Researcher: The target is a PNPLA domain-containing protein from Bacteria.
Target sequence: MSRAKSPTPARSPRKTAAASSEAAAKPEAGVSRAPVLVDLALQGGGAHGAFTWGVIDRLLEEEWLRIDGVSGTSAGAMNAAVMADGYAAGGAAGARAALDAYWRHVADAARFSPFQRGPLDVLLGRWTLDNSPLFIAMDLMSRLYSPYDLNPAGTNPLRSVLEKAIDFDRLKTSPVKVFITATNVRTGRGRVFRNAEITPEVLLASACLPTLFQAVEIDGESYWDGGYAGNPTMTPLVRELDSDDTILVPINPIERPGTPRTAAEILNRLNEVSFNSALLKELRMIALLRQVADPGHSEGAQWAKMRIHLVRNSIMSTLGYSSKLNAEWTFLSMLRDEGRRAAEAFLEADADNIGKRSSVDLDLLLEGV
The starting binder, a 66-residue minibinder, is the first baseline.
Starting binder sequence: SIDKDEIVRIFLKLTFGPLFFMKEKGLLSKEEASEYKEEIKKQYEKIDLSEDILDEMKEFLKKLEE

The predicted pose of the binder on its target:
Amino acid sequence: MSRAKSPTPARSPRKTAAASSEAAAKPEAGVSRAPVLVDLALQGGGAHGAFTWGVIDRLLEEEWLRIDGVSGTSAGAMNAAVMADGYAAGGAAGARAALDAYWRHVADAARFSPFQRGPLDVLLGRWTLDNSPLFIAMDLMSRLYSPYDLNPAGTNPLRSVLEKAIDFDRLKTSPVKVFITATNVRTGRGRVFRNAEITPEVLLASACLPTLFQAVEIDGESYWDGGYAGNPTMTPLVRELDSDDTILVPINPIERPGTPRTAAEILNRLNEVSFNSALLKELRMIALLRQVADPGHSEGAQWAKMRIHLVRNSIMSTLGYSSKLNAEWTFLSMLRDEGRRAAEAFLEADADNIGKRSSVDLDLLLEGV
Amino acid sequence: SIDKDEIVRIFLKLTFGPLFFMKEKGLLSKEEASEYKEEIKKQYEKIDLSEDILDEMKEFLKKLEE
């Protein structure tokens, strides 16, 4: 019977190997790390979705981060579908290339928009359209009159961009699962569209602000922007994916200082508040279920074990509503760079939390919810 | 790449549809119409438009004046 494990005489090889290893070692925490499955939860916000492009672009450089699925609404739906299609074409590099191409197409189309920044705002480096007389008039009309009166042809310039940017047949077979939310006008319920169901109409429906566009008809039903039902919807990430970690990219500000006083400011803030309500309630459900001593063995347990991570920075709360309609390449590029910086900061601070615990204190985030 | 003429036609509809609606409702003064026409012209002067698109825009501007 062997009394004890005698240490092997490994001093010579171990001393030489250990000294060489430590002297040459870089901080390569990601290199030795086993792959971790994560989900993405992507909010809408028009042109502000270029921030989310930057976040995804940086995250896709990490080989240990494997994206199981993506839930997206509006601009988040565009990022989700473009990324998943590009991934099917060429893995992480294909996804990064597809996102770059998509946002360049958006910028190329936007060059033909009549809504441009005024000369003073360009000189002062402001991204707002609020000082364009034409924009002011169109914004007011869209709040007072129906898109069936103002846009009777039902046109949307984004359709051409989507049809050029996405191979919808390839998206059907993507290894990245995609969940797109739109709101059924008749039932008042959110509908989640999955890879095989996703068409240009589904993406347009997810981004269909009812003040600007006619409802989009899909399978005999009319749809509006998904933000009224989920921005994005968390439920499919919990129910239908293997990952227990969700990275949320929140580009729709939850908090803003002050109280809006003009009609436009009030309506813009009302829209922002409305487009966070469903998400905050879903996050509250996670927080509540974590407090239950025995959530069971069904869906309750799946919700309770979700780990939440946020990739954000403060730039989103400094941007006004009309800048969501500004798709100038210089603006999109700046937002992409900010998104990449936010993802870098997140990885530096929170990479070790992924697979283990939430990076955010949900009780603090949900204070007053 | 994106078909320039297709996109411009879409934006012209999105611009002039509301303007014609405002005019029909009596919500568009001559001064406002002139200001908006100049803003539209300035934007599209930067763009190399086909003659078909220029003709369409001229027709829309003419109707706005009527």
């Amino acid at each position: 019977m062997s009394r004890a494990k005698s240490p092997t005489p490994a001093r010579s090889p171990r001393k030489t190997a250990a000294a060489s290893s430590e002297a040459a070692a870089k901080p390569e925490a990601g290199v030795s790390r086993a792959p971790v499955l994560v989900d993405l939860a992507l909010q809408g916000g028009g042109a502000h979705g270029a921030f989310t492009w930057g976040v995804i672009d940086r995250l896709l450089e990490e080989e240990w981060l494997r994206i199981d699925g993506v839930s997206g609404t509006s601009a988040g739906a565009m990022n989700a579908a473009v990324m998943a299609d590009g991934y099917a074409a060429g893995g992480a590099a294909g996804a990064r290339a597809a996102l770059d191409a998509y946002w360049r197409h958006v910028a190329d189309a936007a060059r033909f928009s009549p809504f441009q920044r005024g000369p003073l705002d360009v000189l002062l480096g402001r991204w707002t359209l609020d000082n364009s007389p034409l924009f002011i008039a169109m914004d007011l009309m869209s709040r007072l009159y129906s898109p069936y009166d103002l846009n009777p042809a039902g046109t949307n310039p984004l359709r051409s961009v989507l049809e050029k940017a996405i191979d919808f047949d390839r998206l059907k077979t993507s290894p990245v699962k995609v969940f797109i939310t739109a709101t059924n006008v008749r039932t008042g319920r959110g509908r989640v569209f999955r890879n095989a169901e996703i068409t240009p109409e589904v993406l347009l429906a997810s981004a269909c602000l009812p003040t600007l566009f006619q409802a989009v008809e899909i399978d005999g039903e009319s749809y509006w922007d998904g933000g009224y039902a989920g921005n994005p919807t968390m439920t499919p990430l919990v129910r239908e994916l293997d990952s227990d970690d969700t990275i949320l990219v929140p580009i729709n500000p939850i908090e803003r200082p002050g109280t809006p006083r003009t009609a436009a400011e009030i309506l813009n803030r009302l829209n922002e508040v409305s487009f966070n309500s469903a998400l905050l309630k879903e996050l509250r459900m996670i927080a509540l279920l974590r407090q239950v001593a025995d959530p069971g063995h069904s869906e309750g347990a799946q919700w309770a074990k979700m780990r939440i991570h946020l990739v954000r920075n403060s730039i989103m709360s400094t941007l006004g509503y009309s800048s969501k309609l500004n798709a100038e390449w210089t603006f999109l590029s700046m937002l992409r760079d900010e998104g990449r910086r936010a993802a870098e900061a997140f990885l530096e601070a929170d990479a070790d939390n992924i697979g283990k615990r939430s990076s955010v204190d949900l009780d603090l985030l949900l204070e007053g919810v | 790449s994106i078909d320039k003429d297709e996109i411009v036609r879409i934006f012209l509809k999105l611009t002039f549809g509301p303007l014609f609606f405002m005019k029909e409702k009596g919500l568009l003064s001559k001064e406002e119409a002139s200001e908006y026409k100049e803003e539209i012209k300035k934007q599209y002067e930067k763009i190399d438009l086909s003659e078909d698109i220029l003709d369409e825009m001229k027709e829309f501007l003419k109707k706005l004046e009527e």
Structures and binding effects alike are computed, the effects by scoring modelled interfaces; nothing here is measured.

Researcher: What happens with Glu6→Arg + Leu14→Ala? Both sit on the binder's first helix. Glu6 hydrogen-bonds to target Ser160, and Leu14 packs against target Asn151 and Pro157.

Modeller: This variant is a far poorer predicted binder, so the starting design remains the baseline. Neither new side chain is placed reliably enough to read its contacts. Alanine is much smaller than leucine, so lost packing is a plausible factor, but the two mutations come together and neither can be singled out.

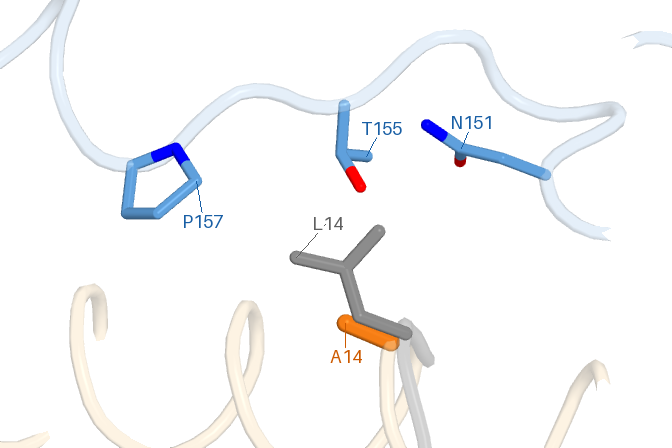
Leu14→Ala beside target residues Asn151, Thr155 and Pro157, with the old side chain gray, the new one orange and the target blue. Each close-up shows one of several predicted models, with close polar atoms joined by dashes; the description keeps to bonds found in a majority of the models.

Researcher: And Lys13→Asn + Leu14→Met, on the same helix? Lys13 only grazes target Thr155, while Leu14 has the packing just described.

Modeller: It scores about level with the baseline, which stays. Asn13 has no lasting contact with the target. Met14 keeps Pro157, gives up Asn151 and reaches target Phe213. Methionine is also large and nonpolar, which probably helps it stand in for leucine here.

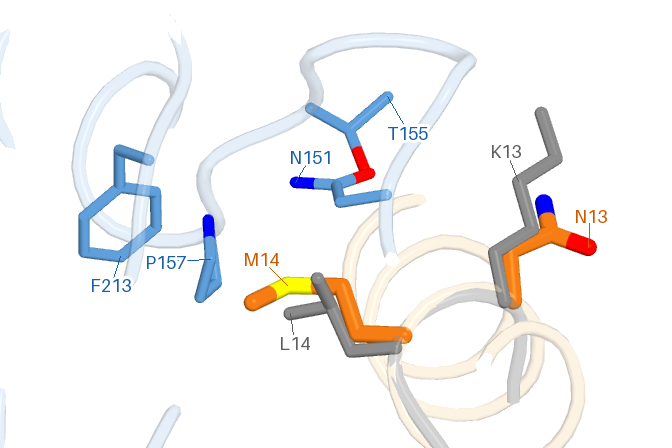
Leu14→Met and Lys13→Asn near target residues Asn151, Thr155, Pro157 and Phe213.

Researcher: Now a single mutation on the second helix, Tyr36→Glu. Tyr36 lies against target Pro133, Leu134 and Ala137.

Modeller: The variant is computed to be unfavorable, and the baseline is unchanged. The model gives no trustworthy position for Glu36. The likely reason is that a charged side chain is a poor match for three nonpolar target residues. As the only mutation, it carries the whole predicted loss.

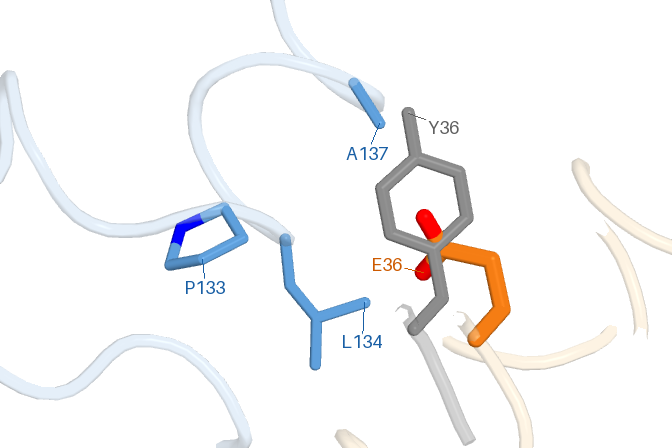
Tyr36→Glu facing target residues Pro133, Leu134 and Ala137.

Researcher: What about Phe11→Tyr + Gln43→His? Phe11, on helix one, packs on target Phe112, Ser113, Pro114 and Pro157. Gln43, on helix two, hydrogen-bonds to the backbone of target Arg111 and Ser113 and packs on Ser113 and Gln116.

Modeller: This one scores above the baseline and replaces it. Tyr11 keeps all of phenylalanine's contacts. His43 keeps both backbone hydrogen bonds and adds packing on Pro114, which binder Tyr44 now touches too. The extra contact around Pro114 may contribute, but the pair doesn't show which mutation matters.

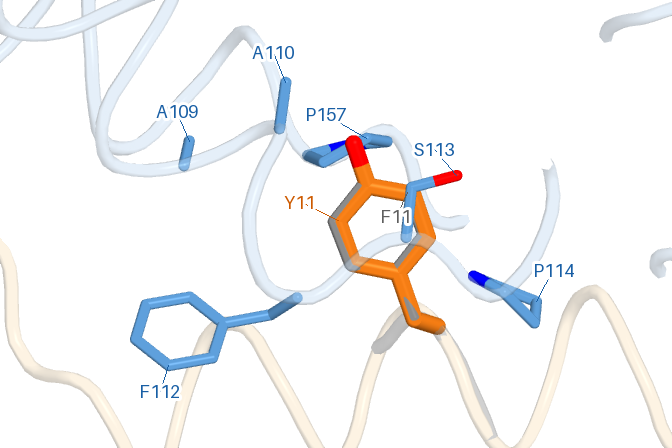
Phe11→Tyr among target residues Ala109, Ala110, Phe112, Ser113, Pro114 and Pro157.

Researcher: From that baseline, consider Glu39→Tyr + Lys63→Arg. Glu39, on helix two, hydrogen-bonds to target Ser132 and to the backbone of Leu134, and packs on Leu134. Lys63, on helix three, has no steady target contact.

Modeller: There is no real predicted change, so the baseline holds. Tyr39 trades the old hydrogen bonds for one to the backbone of Pro114, and packs on Pro133 and Leu134. Meanwhile, binder Leu19, Glu35 and Tyr36 each lose a contact nearby. Gains and losses may simply offset. Arg63 still touches nothing steadily.

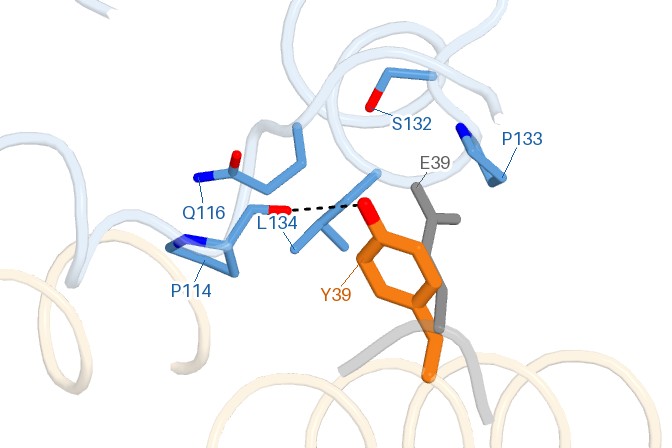
Glu39→Tyr near target residues Pro114, Gln116, Ser132, Pro133 and Leu134.

Researcher: Next, Lys13→Gln + Tyr44→Leu. Lys13 brushes target Ala153 and Thr155. Tyr44, on helix two, hydrogen-bonds to the backbone of Phe112 and packs on Phe112 and Pro114.

Modeller: It is a poorer predicted binder, and the baseline stays. Gln13 makes the same light contacts as lysine, whereas Leu44 has no steady contact at all. Leucine's side chain can't hydrogen-bond, so losing tyrosine's bond is a likely part of the cost, though the mutations aren't separated. His43 also loses its packing on Ser113 and Pro114, while binder Leu49 picks up Phe112.

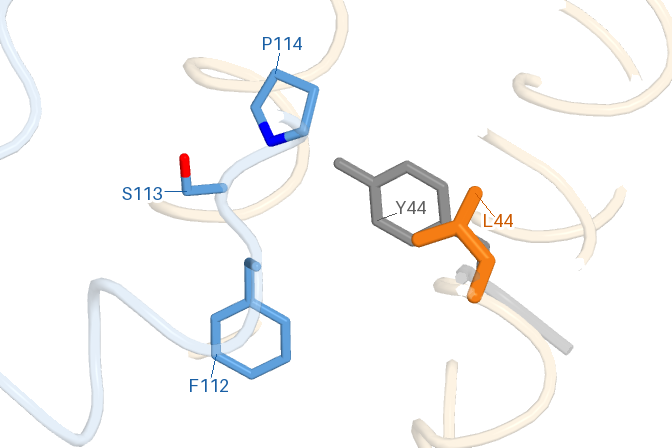
Tyr44→Leu beside target residues Phe112, Ser113 and Pro114.

Researcher: How does Glu6→Gln + Tyr11→Phe compare? Glu6 still bonds to Ser160, and Tyr11 packs on Phe112, Ser113, Pro114 and Pro157.

Modeller: The variant ranks about even with the baseline, which is kept. Gln6 merely grazes Ser160, and Phe11 packs on the same four residues as tyrosine. His43 and Tyr44 lose some packing around Ser113 and Pro114. An aromatic ring at position 11 appears to be what preserves its contacts; any benefit from tyrosine's hydroxyl remains unproven.

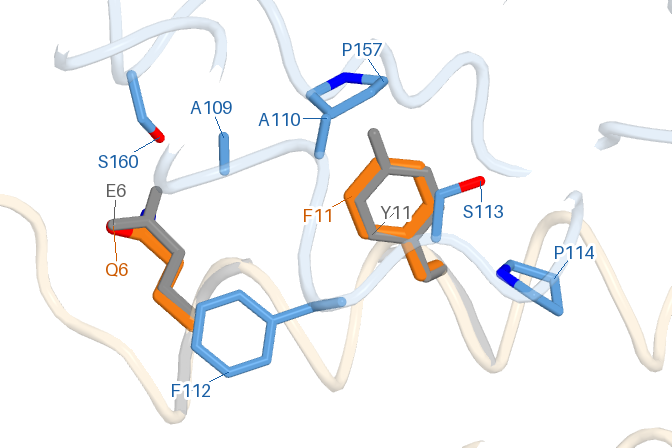
Tyr11→Phe and Glu6→Gln near target residues Ala109, Ala110, Phe112, Ser113, Pro114, Pro157 and Ser160.

Researcher: And Phe21→His + Tyr36→Val? Phe21, late in helix one, packs on target Met141, Tyr145, Asp149 and Leu150. Tyr36 covers Pro133, Leu134 and Ala137.

Modeller: Computed to be unfavorable; the baseline doesn't move. His21 keeps only Asp149 and Leu150, and Val36 only Leu134. A few neighboring binder residues gain contacts, evidently without making up the difference. Valine is smaller than tyrosine and histidine more polar than phenylalanine, so either mutation could contribute.

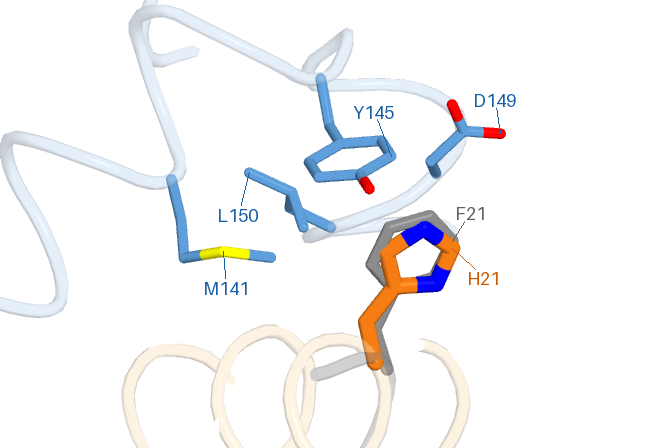
Phe21→His near target residues Met141, Tyr145, Asp149 and Leu150.

Researcher: Consider Ile47→Phe alone. Ile47 sits in the loop after helix two and packs on target Phe112.

Modeller: This variant is a better predicted binder and becomes the baseline. Phe47 stays on Phe112 and adds Arg111, though Tyr44 loses its packing on Pro114. The larger, aromatic side chain probably suits this spot, and here the predicted gain belongs to one mutation.

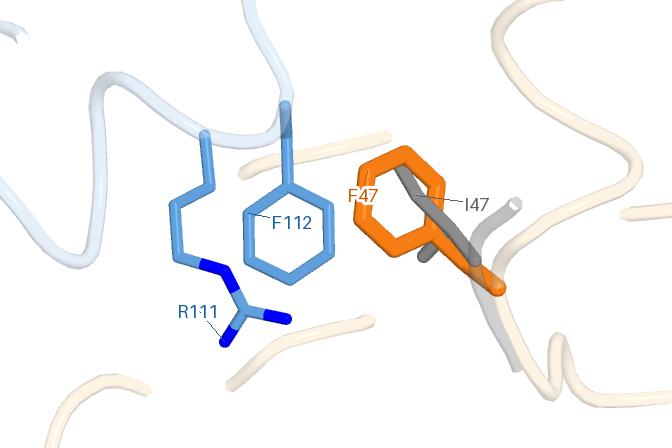
Ile47→Phe beside target residues Arg111 and Phe112.

Researcher: What does Leu19→Phe + Tyr36→Leu do? Leu19, on helix one, packs on target Met138; Tyr36 has its usual three partners.

Modeller: It scores below the baseline, so Phe47 is carried forward without these changes. Phe19 spreads over Leu134, Ala137, Met138 and Met141, yet Leu36 only skims Leu134. Binder Phe21 and Leu27 also lose contacts. More contact at position 19 doesn't rescue the pair, and the smaller residue at 36 may be one reason.

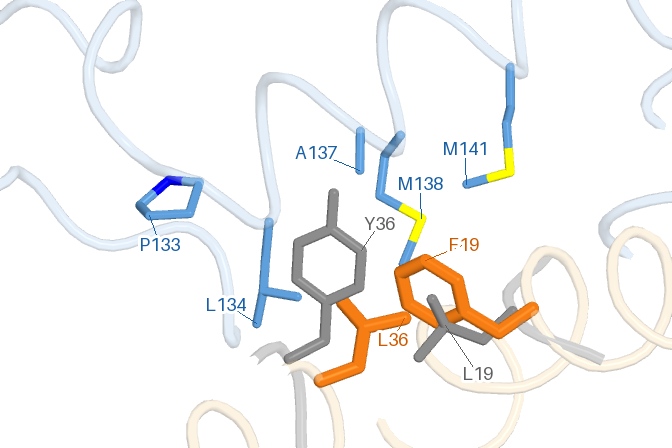
Leu19→Phe and Tyr36→Leu around target residues Pro133, Leu134, Ala137, Met138 and Met141.

Researcher: Then Phe21→Met + Glu35→Met. Phe21 packs on Met141, Tyr145, Asp149 and Leu150, while Glu35, on helix two, just reaches Pro133.

Modeller: A far better predicted binder, and the new baseline. Met21 holds Met141, Tyr145 and Leu150 but drops Asp149; Met35 touches Pro133 as lightly as glutamate does. Nearby contacts shift in both directions. They don't explain so large a gain, nor say which methionine deserves credit.

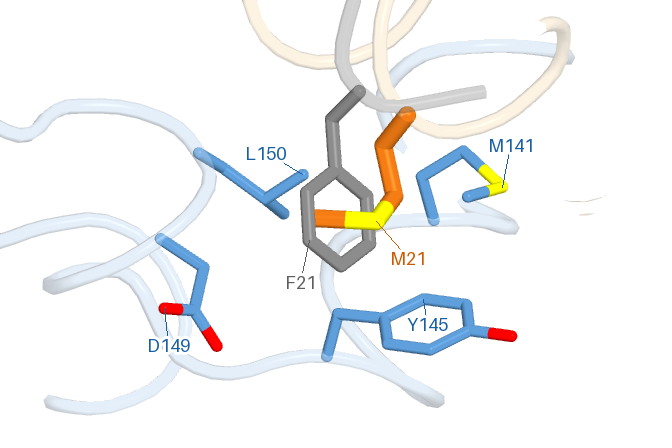
Phe21→Met near target residues Met141, Tyr145, Asp149 and Leu150.

Researcher: On that baseline, what of Glu6→Lys + Ile10→Glu? Glu6 now has no steady contact, and Ile10, one helix turn on, packs on target Thr155 and Pro157.

Modeller: The result is nearly neutral, and the baseline remains. Lys6 grazes Ser160. Glu10 keeps both packing contacts and adds a hydrogen bond to Thr155, as a polar side chain can. That extra bond brings no clear predicted benefit.

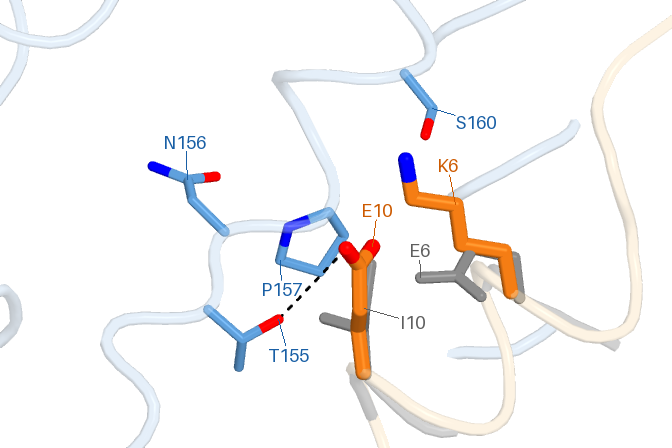
Ile10→Glu and Glu6→Lys near target residues Thr155, Asn156, Pro157 and Ser160.

Researcher: How about Tyr11→Ala + Glu39→Asp? Tyr11 packs on Phe112, Ser113, Pro114 and Pro157; Glu39 packs on Pro133 and Leu134.

Modeller: It scores far below the baseline, which stands. Ala11 scarcely meets Phe112, and Asp39 has no steady contact. Both new side chains are smaller, so lost packing is the likely theme, with the shares of the two unresolved. His43 also loses its hydrogen bond to the backbone of Phe112.

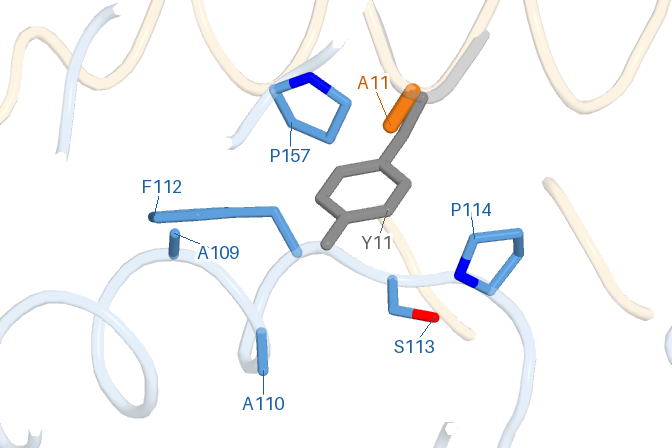
Tyr11→Ala among target residues Ala109, Ala110, Phe112, Ser113, Pro114 and Pro157.

Researcher: And Ile2→Leu, in the loop before helix one? Ile2 packs on target His105 and Val161.

Modeller: The two are predicted to bind about equally well, and the baseline is retained. Leu2 keeps both partners and adds Asp108, Ala109 and Lys164. Leucine and isoleucine are similar in size and greasiness, which fits the small effect; the longer contact list earns nothing clear.

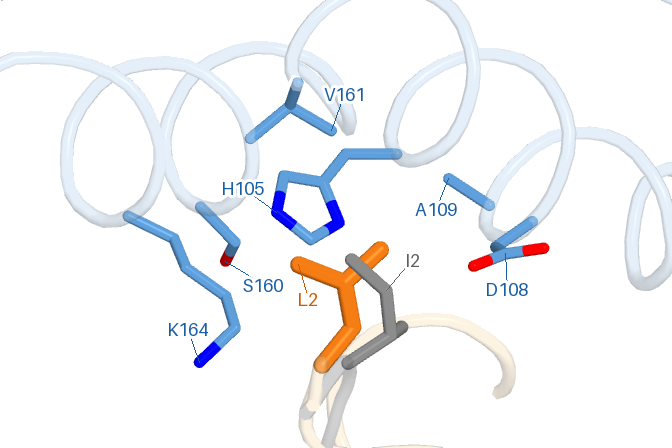
Ile2→Leu near target residues His105, Asp108, Ala109, Ser160, Val161 and Lys164.

Researcher: What about Ser1→His, at the very start of the chain? Ser1 makes only slight contact with target Lys164.

Modeller: No meaningful change is computed, and the baseline stays. His1 touches Lys164 just as slightly, so there is little new interaction to alter the prediction.

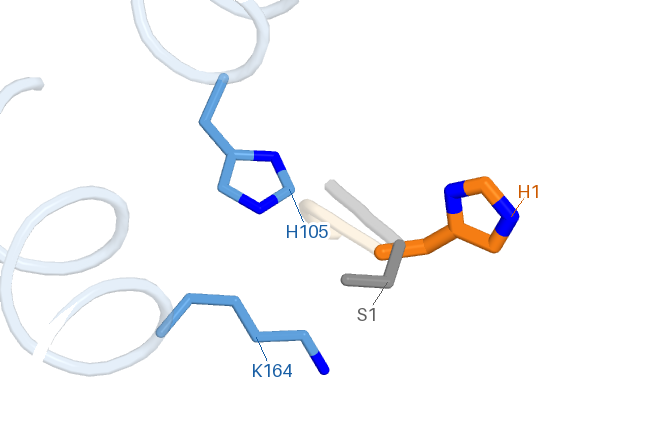
Ser1→His near target residues His105 and Lys164.

Researcher: Which design stands as the overall best, and what does it teach?

Modeller: The best is the baseline carrying Phe11→Tyr, Gln43→His, Ile47→Phe, Phe21→Met and Glu35→Met. It is a far better predicted binder than the start.
Final binder sequence: SIDKDEIVRIYLKLTFGPLFMMKEKGLLSKEEASMYKEEIKKHYEKFDLSEDILDEMKEFLKKLEE

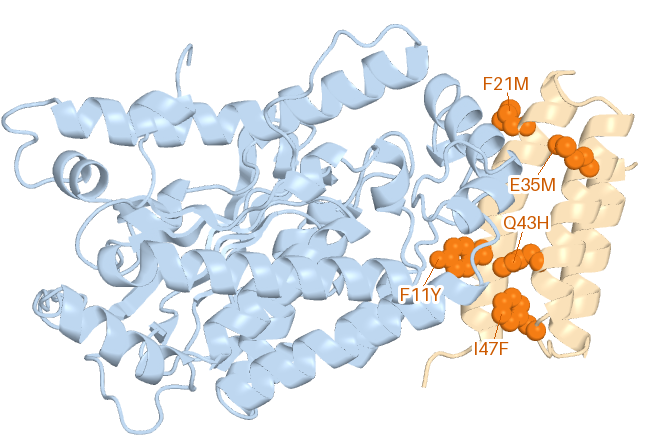
The whole final complex, with the target pale blue, the binder pale orange and the side chains that differ from the start shown as orange spheres.

Modeller: The predictions favor a binder that covers this largely nonpolar surface with well-filled side chains. Around target Phe112 and Pro114, they favor an aromatic at position 11, where tyrosine and phenylalanine pack alike, and phenylalanine at 47. Tyr44 and His43 add hydrogen bonds to the target's backbone there; leucine at 44 appears costly, though it was tested alongside another mutation.

Against Pro133, Leu134 and Ala137, keep Tyr36. Glutamate is unfavorable on its own, and valine and leucine appear only in poorer pairs. Near Met141 and Tyr145, methionine at 21 belongs to the strongest pair, while histidine belongs to a poorer one. At 14, a large nonpolar residue looks sensible: methionine is tolerated, and alanine occurs in a far poorer pair.

Positions 1, 2, 6 and 10 look more forgiving, although arginine at 6 is unresolved. Avoid shrinking the central packing residues or putting charge against the nonpolar patch at 36, and don't assume that more contacts mean stronger predicted binding.